Side-chain changes in an antibody against a PIN domain protein

The target, a ribonuclease PIN domain-containing protein from Methanosarcinales, or one domain of it: MKYYIADSAVFIMDGFKNINYSSFITVASVTEELKSDEAVMRYDIARENGIIVEVPEPDKRNSVIETARYTRDLNELSKADIDILAKALEYRDKENITLLTDDYAVQNVAELLKINIEPVAQKKIKDKLVWEKECIGCKKRFECGDTCPICGSKLKRKSKRKV

The starting antibody Fv: VH: QVQLVQSGAEVKKPGASVKVSCKGSGYTSTTFNMHWVRQAPGQRLEWIGEIFSLLRATKYNQKFKGRVTLTVDISASTAYMELSSLRSEDTAVYYCAREVFDVDKATATEIWGQGTLVTVSS VL: DVVMTQSPLSLPVTPGEPASISCRSSQSLVESNGNTELNWYLQKPGQSPQLLIYGVSNRASGVPDRFSGSGSGTDFTLKISRVEAEDVGVYYCMQLIKKSSTFGQGTKVEIK

Folding the sequences together gives this model.
């Protein structure tokens, strides 16, 4: 099972689809970067639908800080960025994980720590072939269900796509 | 409280080597970036190099490349600087230093060792 | 190799008055990520150096707000808004470009 470590960009970008949230892991400090009502709502819905929210271990946090100091990127990292990298480092050798981020400084540190990364902007749903459903009200797309978890409107089956 | 404690003063002859230790005490971590800096009497601070303990990756001032070796003993929370082929102009106080970043307060500080006097005399 | 040049090299001050120290690099310190790695240190008589300012303008933990840093590119300034007797010592700028680091010559600040 592949897990994704999600930074705040996943909740900020409107085009990121509602997929199996139980395969996603984020950190508590990401909420400090959610500024719009829409981003907060997407975060709250993800929490209700099984996203894993954790706090990183202090020693992994320290490893990220010192790696970012070595690369000279520390000043470009937020608290949430540090925590996301630390969480990804905890899972690196234990699980099949990918860190989703568009942040150059995060990517630079992740590469030195040998953490798999994907840009959020390039992350379309590239999962295995699944049915996609679309809310007739808000036009948001979901993997399954009959009722939109955002606005309560009906979900209609739209198409299959390769993942 | 985190401190860096360096090994004691040394007197060496030209051509010899010296190895200075720098041990973390208090709340120590196995991951650190350690800088080494020296100051000859009456002179400016001079950067020698840096070691990142996690990767044992080093950066050296080219002035010392070939004569300086930075190492770490992670289990002892100790960094070492070895300088070979000593000359009289290597007489200086040698410091270790590391930066500490408090992610919750978004502030940094640095911890410096007390310094180690190395005297090179014939 | 980046050369760091400080001025003045000696700065006699009167307590309560402002002081300013200049640091110039032989090449731009702006890295490709837009970041600038320039630190300021104070070495008080008989002591190890202490960090005052990191990343051009960020005060280190515990440093009084009378200390401020500014600048960009090749020109940087440390200011002390009101000098106190405890501020005497030698001030150094230091660049931290990814390959190596260098210090300026130092500026000796002393009471008139």
């Amino acid at each position: 099972m592949k897990y994704y470590i999600a930074d705040s960009a996943v909740f900020i970008m409107d085009g990121f689809k509602n997929i199996n949230y139980s395969s996603f892991i984020t950190v508590a400090s990401v909420t400090e970067e959610l500024k719009s009502d829409e981003a907060v709502m997407r975060y709250d819905i993800a929490r209700e639908n099984g996203i894993i929210v954790e706090v990183p271990e202090p020693d992994k946090r320290n490893s990220v800080i010192e790696t970012a100091r070595y690369t000279r990127d520390l000043n470009e990292l937020s608290k949430a960025d540090i925590d996301i990298l630390a969480k990804a480092l905890e899972y690196r050798d234990k699980e099949n994980i990918t860190l989703l981020t568009d942040d150059y400084a995060v990517q630079n540190v992740a590469e030195l720590l040998k953490i798999n990364i994907e840009p959020v902007a390039q992350k379309k749903i590239k999962d295995k072939l699944v049915w996609e459903k679309e809310c007739i009200g808000c036009k948001k797309r979901f993997e399954c269900g009959d009722t939109c978890p955002i606005c309560g409107s009906k979900l209609k089956r739209k198409s299959k796509r390769k993942v | 409280q985190v401190q860096l404690v360096q090994s004691g003063a040394e007197v060496k002859k030209p051509g010899a080597s010296v190895k200075v230790s720098c041990k973390g005490s208090g709340y120590t971590s196995t991951t650190f970036n350690m800088h080494w800096v020296r100051q000859a009497p009456g002179q400016r601070l001079e950067w020698i190099g840096e070691i990142f303990s996690l990767l044992r990756a080093t950066k050296y001032n080219q002035k010392f490349k070939g004569r300086v070796t930075l190492t770490v003993d992670i289990s002892a929370s100790t960094a070492y600087m070895e300088l070979s082929s000593l000359r009289s102009e290597d007489t200086a106080v040698y410091y270790c230093a590391r930066e500490v970043f408090d992610v919750d307060k978004a502030t940094a500080t640095e911890i410096w060792g007390q310094g180690t006097l190395v005297t090179v005399s014939s | 190799d980046v050369v760091m040049t400080q001025s003045p090299l000696s700065l006699p001050v009167t307590p309560g008055e402002p002081a300013s120290i200049s640091c110039r690099s032989s090449q731009s310190l702006v890295e490709s990520n837009g970041n600038t790695e320039l630190n300021w240190y104070l070495q008080k008589p008989g002591q190890s150096p202490q960090l005052l300012i990191y990343g051009v303008s960020n005060r280190a933990s515990g440093v009084p707000d009378r200390f401020s840093g500014s600048g960009s590119g090749t020109d940087f300034t440390l200011k002390i808004s009101r000098v106190e007797a405890e501020d005497v010592g030698v001030y150094y700028c230091m660049q931290l470009i990814k390959k190596s680091s260098t210090f300026g010559q130092g500026t000796k600040v002393e009471i008139k």

The site was mostly helical, mixing charged target residues (R61, E66, R69, R72, K79) with polar ones (N62, S63) and hydrophobic surfaces (I65, Y70, L74, I82, L112). Numbering is sequential along each chain, and residues without a heavy-chain or light-chain label belong to the target. All structures and binding outcomes were computed, not measured.

1. The first design changed N to I at heavy-chain position 33 and I to L at light-chain position 97. The asparagine had hydrogen-bonded to E66, and the light-chain isoleucine had grazed R72. With both changes introduced, predicted binding improved, making this the current lead. Heavy-chain I33 kept a backbone hydrogen bond to E66 and packed against R69 and Y70, while the light-chain L97 backbone bonded to R72. Either gain could have helped.

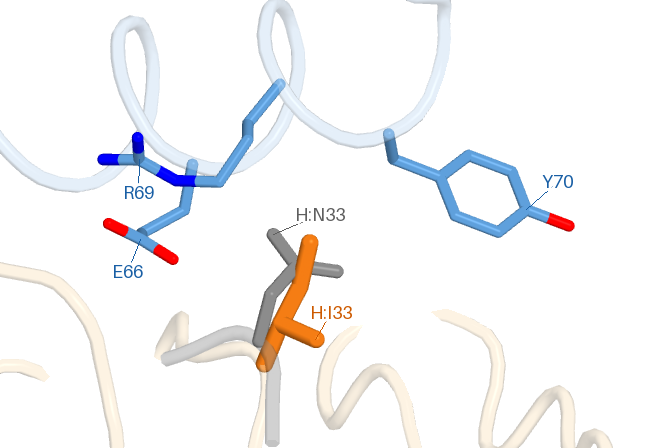
N to I at heavy-chain position 33, with the old side chain gray, the new one orange, and target E66, R69 and Y70 blue. Dashes in these pictures mark polar contacts in a single prediction; the text counts only contacts that most of the models share.

2. I to Y at heavy-chain position 33 came with E to I at light-chain position 31, replacing the residue against R69 and Y70 and a salt-bridge partner of R72. The variant was predicted to be a far worse binder than the current lead. It could not be placed reliably, so crowding by tyrosine and loss of the charge pair remained conjectures.

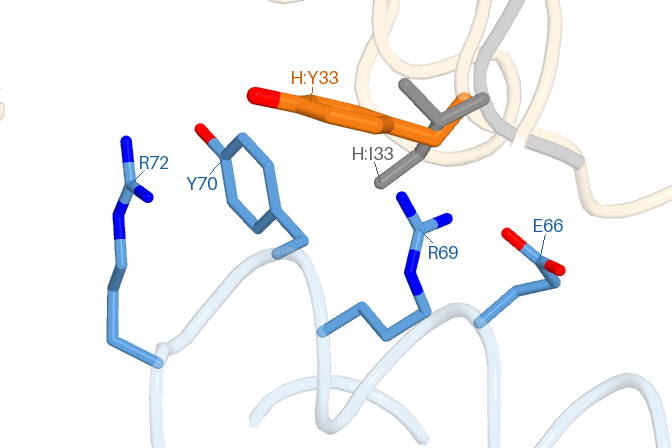
I to Y at heavy-chain position 33, with target E66, R69, Y70 and R72.

3. T to S at heavy-chain position 31 trimmed a residue that hydrogen-bonded to N62 and S63 and lay against S63 and E66. Modelled with the target, the variant seemed a weaker binder. Serine kept those contacts, but heavy-chain I33 lost its backbone bond to E66. Threonine's methyl group may have helped position the loop.

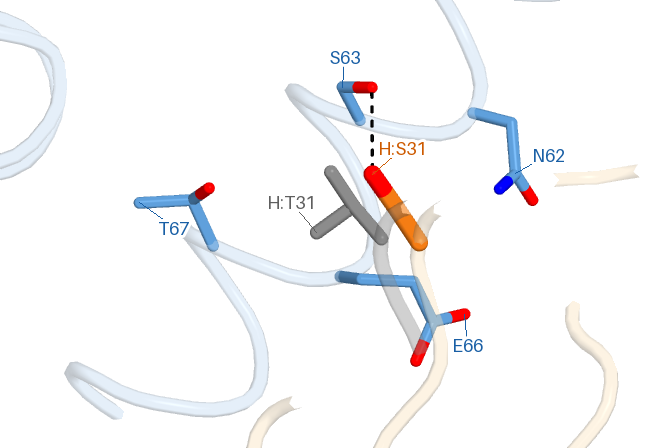
T to S at heavy-chain position 31, with target N62, S63, E66 and T67.

4. I to L at heavy-chain position 33 accompanied L to I at light-chain position 97. The former position had contacted E66, R69 and Y70, the latter R72. The pair weakened predicted binding. Heavy-chain L33 no longer packed against R69 and Y70, and the light-chain backbone bond to R72 disappeared. These side chains are isomers, so branching probably mattered at one or both positions.

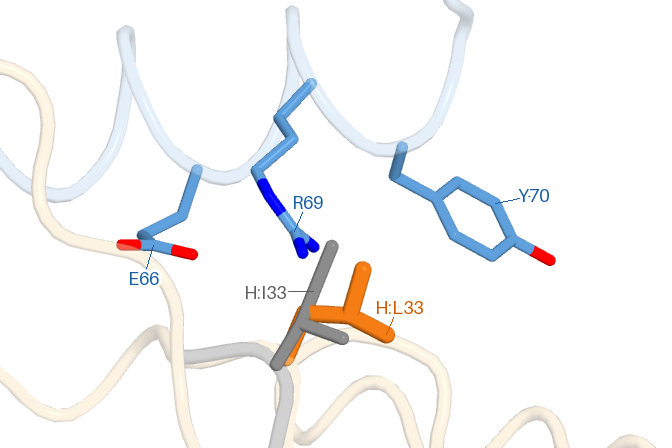
I to L at heavy-chain position 33, with target E66, R69 and Y70.

5. The heavy chain took S to L at position 29 and T to Q at position 31, where the old hydroxyls had bonded to N62 and S63, respectively. Computed binding was severely impaired. No dependable complex emerged, though larger side chains may have fitted poorly so close to the helix.

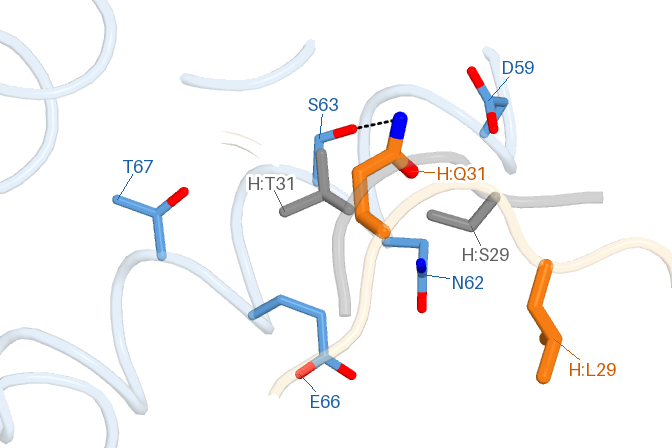
S to L at heavy-chain position 29 and T to Q at 31, with target D59, N62, S63, E66 and T67.

6. F to N at heavy-chain position 32 replaced a residue that only brushed E66. The interface was predicted to bind far worse, and its geometry was uncertain. Target contacts did not explain this; the ring may have supported the antibody's own loop.

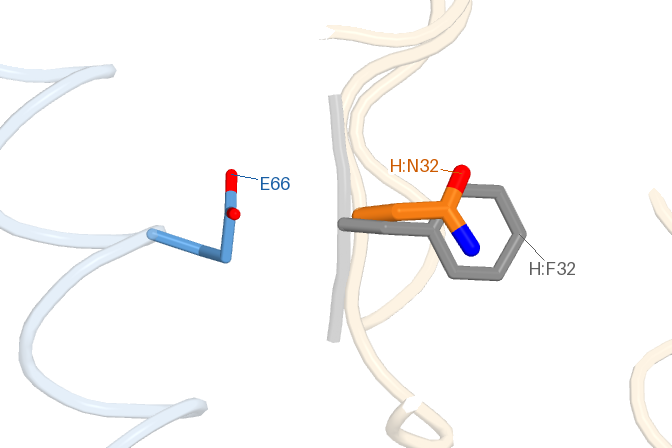
F to N at heavy-chain position 32, with target E66.

7. The heavy chain received T to S at position 31, which touched N62, S63 and E66, and I to T at position 33, which touched E66, R69 and Y70. When these entered the current lead, predicted binding declined sharply. Serine preserved its contacts, but the new threonine merely skimmed E66. Since the serine alone cost less in design 3, lost packing at heavy-chain position 33 probably added to the damage.

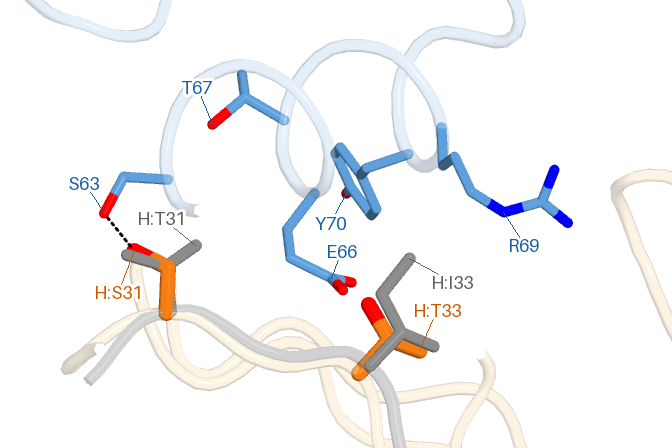
T to S at heavy-chain position 31 and I to T at 33, with target S63, E66, T67, R69 and Y70.

8. T to Y at heavy-chain position 31 put a ring where threonine had met N62, S63 and E66. The variant was a worse predicted binder than the current lead. Tyrosine contacted S63 and reached L113, and heavy-chain T30 and L54 gained contacts. However, hydrogen bonds to N62 vanished, as did that from light-chain L97 to R72, suggesting that the ring displaced more useful interactions than it added.

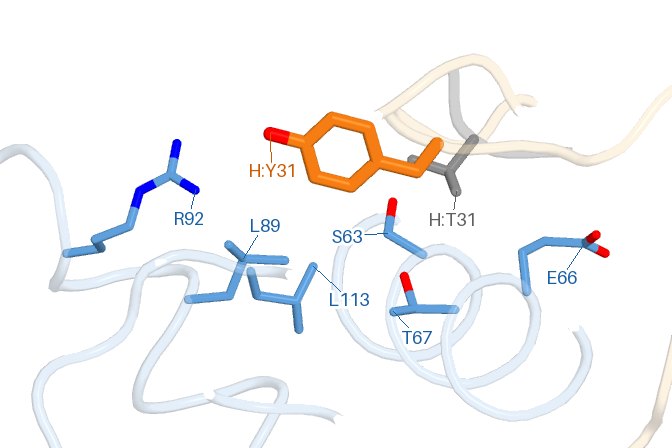
T to Y at heavy-chain position 31, with target S63, E66, T67 and L113.

9. This design combined F to S at heavy-chain position 32, E to D at heavy-chain position 99 and L to D at light-chain position 97. The old residues had, respectively, grazed E66, formed a salt bridge with R69 and bonded through the backbone to R72. In the model, the variant appeared a much weaker binder. No trustworthy arrangement was found, but losing the phenylalanine may have contributed, as in design 6.

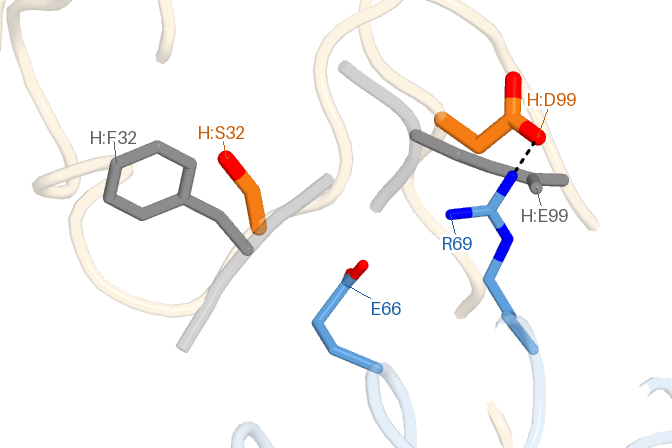
F to S at heavy-chain position 32 and E to D at 99, with target E66 and R69.

10. A to E at heavy-chain position 108 altered a residue with no consistent target contact. The change strengthened predicted binding and was carried into the current lead. Glutamate formed a salt bridge with R69, apparently supplying reach and charge that outweighed the loss of the heavy-chain I33 backbone bond to E66.

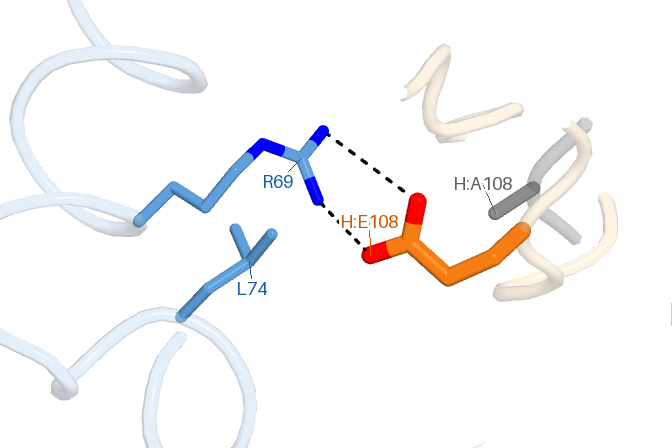
A to E at heavy-chain position 108, with target R69 and L74.

11. The heavy chain took I to T at position 33 and F to N at position 52. Isoleucine had rested against R69 and Y70, and phenylalanine against E66, T67 and Y70. Modelled binding was greatly impaired. Both replacements hydrogen-bonded to E66, but neither covered Y70, and heavy-chain R98 lost its salt bridge with E66. The added polar contacts seemed a poor substitute for hydrophobic packing.

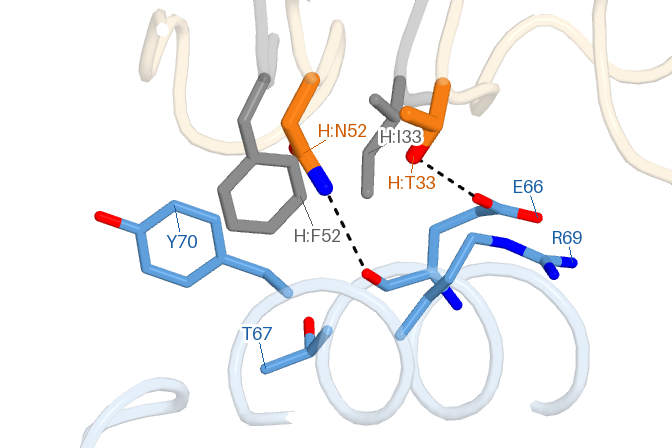
I to T at heavy-chain position 33 and F to N at 52, with target E66, T67, R69 and Y70.

12. E to A at heavy-chain position 99 joined two light-chain changes, L to I at position 97 and K to P at position 98. The glutamate had formed a salt bridge with R69, and both light-chain residues had contacted R72. The interface was predicted to bind better, and this became the current lead. Alanine still lay against R69, isoleucine gave up the backbone bond to R72, and proline met both R72 and K139. Heavy-chain E108 may have made the old bridge dispensable, while proline may have stiffened its loop and eased charge repulsion, but no change was tested alone.

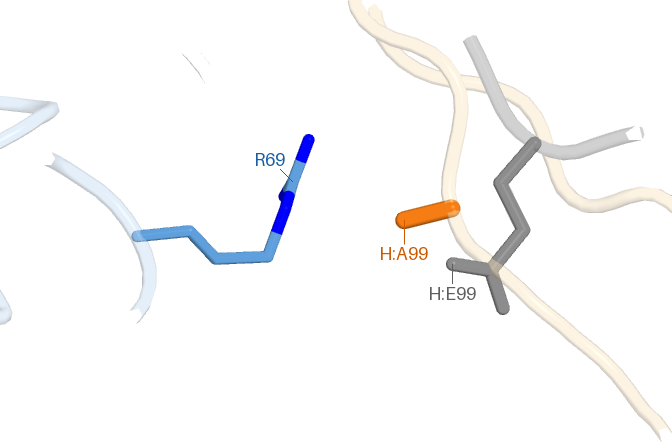
E to A at heavy-chain position 99, with target R69.

13. L to M at heavy-chain position 54 replaced a residue in glancing contact with T67, L112 and L113. With methionine introduced, predicted binding held about steady, and the current lead stayed. Methionine settled against L113, while heavy-chain R98 lost a hydrogen bond to N62, perhaps an even trade.

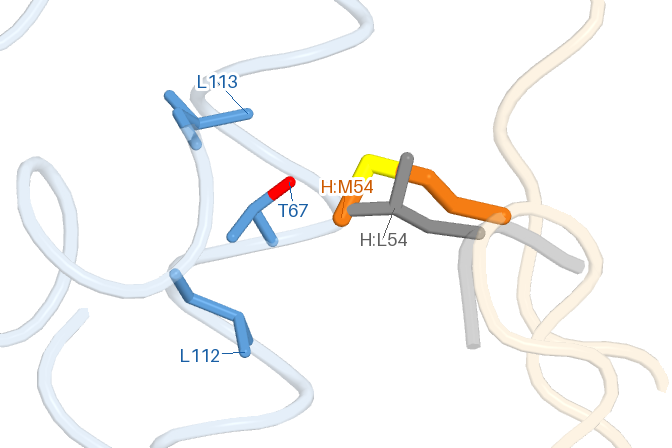
L to M at heavy-chain position 54, with target T67, L112 and L113.

14. The heavy chain received F to M at position 52, V to D at position 103 and E to V at position 108. Phenylalanine had covered E66, T67 and Y70; valine had nestled among R61, I65, K79 and I82; glutamate had paired with R69. The variant was computed to be a far worse binder than the current lead. Methionine retained only Y70, aspartate exchanged the packing for a salt bridge with R61, and the bridge to R69 was gone. Placing a charge near I65 and I82 was plausibly costly, though any of these losses could have contributed.

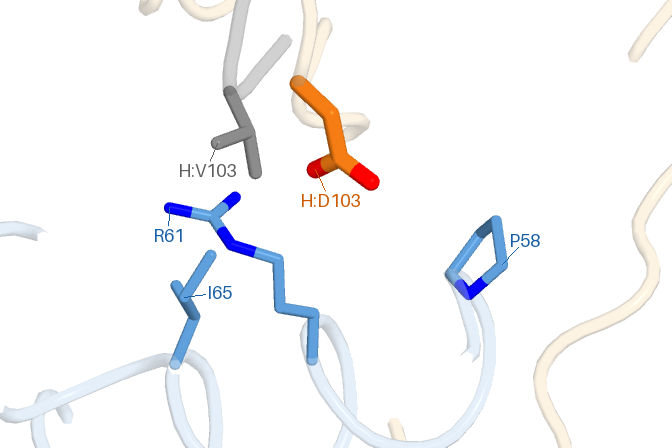
V to D at heavy-chain position 103, with target P58, R61 and I65 and the old binder overlaid on the new pose.

15. E to R at heavy-chain position 108 reversed the charge of the residue paired with R69. In the modelled complex, the variant looked a weaker binder. Arginine put a positive charge near R69, and heavy-chain T31 lost its hydrogen bonds to N62 and S63. With glutamate favored over both alanine and arginine here, charge complementarity was the likely explanation.

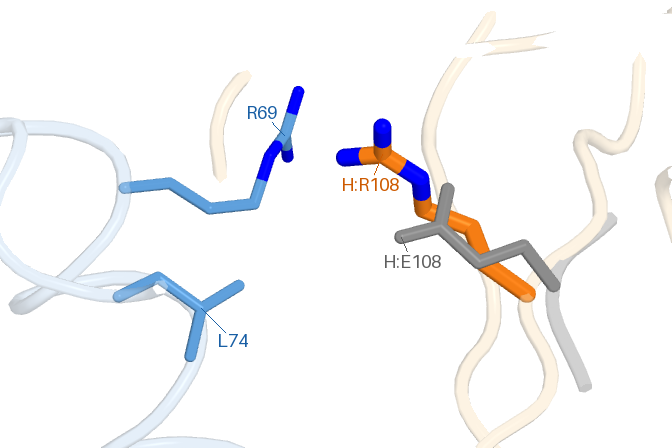
E to R at heavy-chain position 108, with target R69 and L74.

Design 12 was the best overall, with far better predicted binding than the start. It carried N to I at position 33, E to A at position 99 and A to E at position 108 in the heavy chain, plus K to P at light-chain position 98.

Its sequence: VH: QVQLVQSGAEVKKPGASVKVSCKGSGYTSTTFIMHWVRQAPGQRLEWIGEIFSLLRATKYNQKFKGRVTLTVDISASTAYMELSSLRSEDTAVYYCARAVFDVDKATETEIWGQGTLVTVSS VL: DVVMTQSPLSLPVTPGEPASISCRSSQSLVESNGNTELNWYLQKPGQSPQLLIYGVSNRASGVPDRFSGSGSGTDFTLKISRVEAEDVGVYYCMQLIPKSSTFGQGTKVEIK

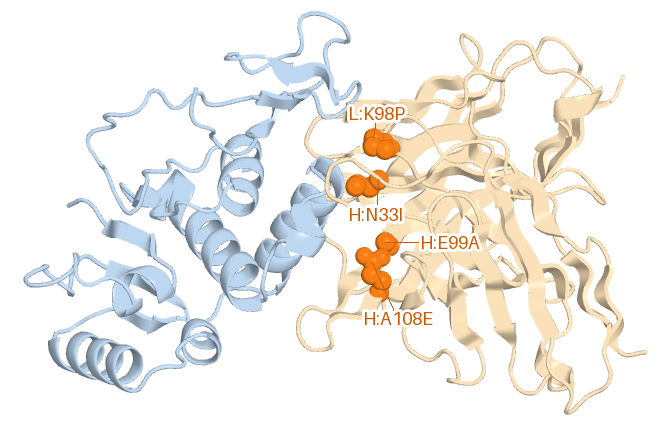
The final complex, with the target pale blue, the binder pale orange and side chains that differ from the start as orange spheres.

Against this target, the predictions favor hydrophobic packing flanked by complementary charges. Heavy-chain I33 and F52 covered Y70, while heavy-chain F101 and V103 covered the patch around I65. Acidic side chains met the target's basic ones: heavy-chain E108 paired with R69, heavy-chain D104 with R61 and K79, and light-chain E31 with R72. Basic heavy-chain R98 paired with E66. Of these positions, only heavy-chain 108 was changed by itself.

The predictions also favor threonine at heavy-chain position 31 beside N62 and S63, phenylalanine at heavy-chain position 32 despite its scant contact, and heavy-chain A99 in combination with light-chain I97 and P98. Heavy-chain position 54 accepted leucine or methionine. They argue against bulky residues beside N62 and S63, a positive charge facing R69, and trading hydrophobic packing for extra polar contacts.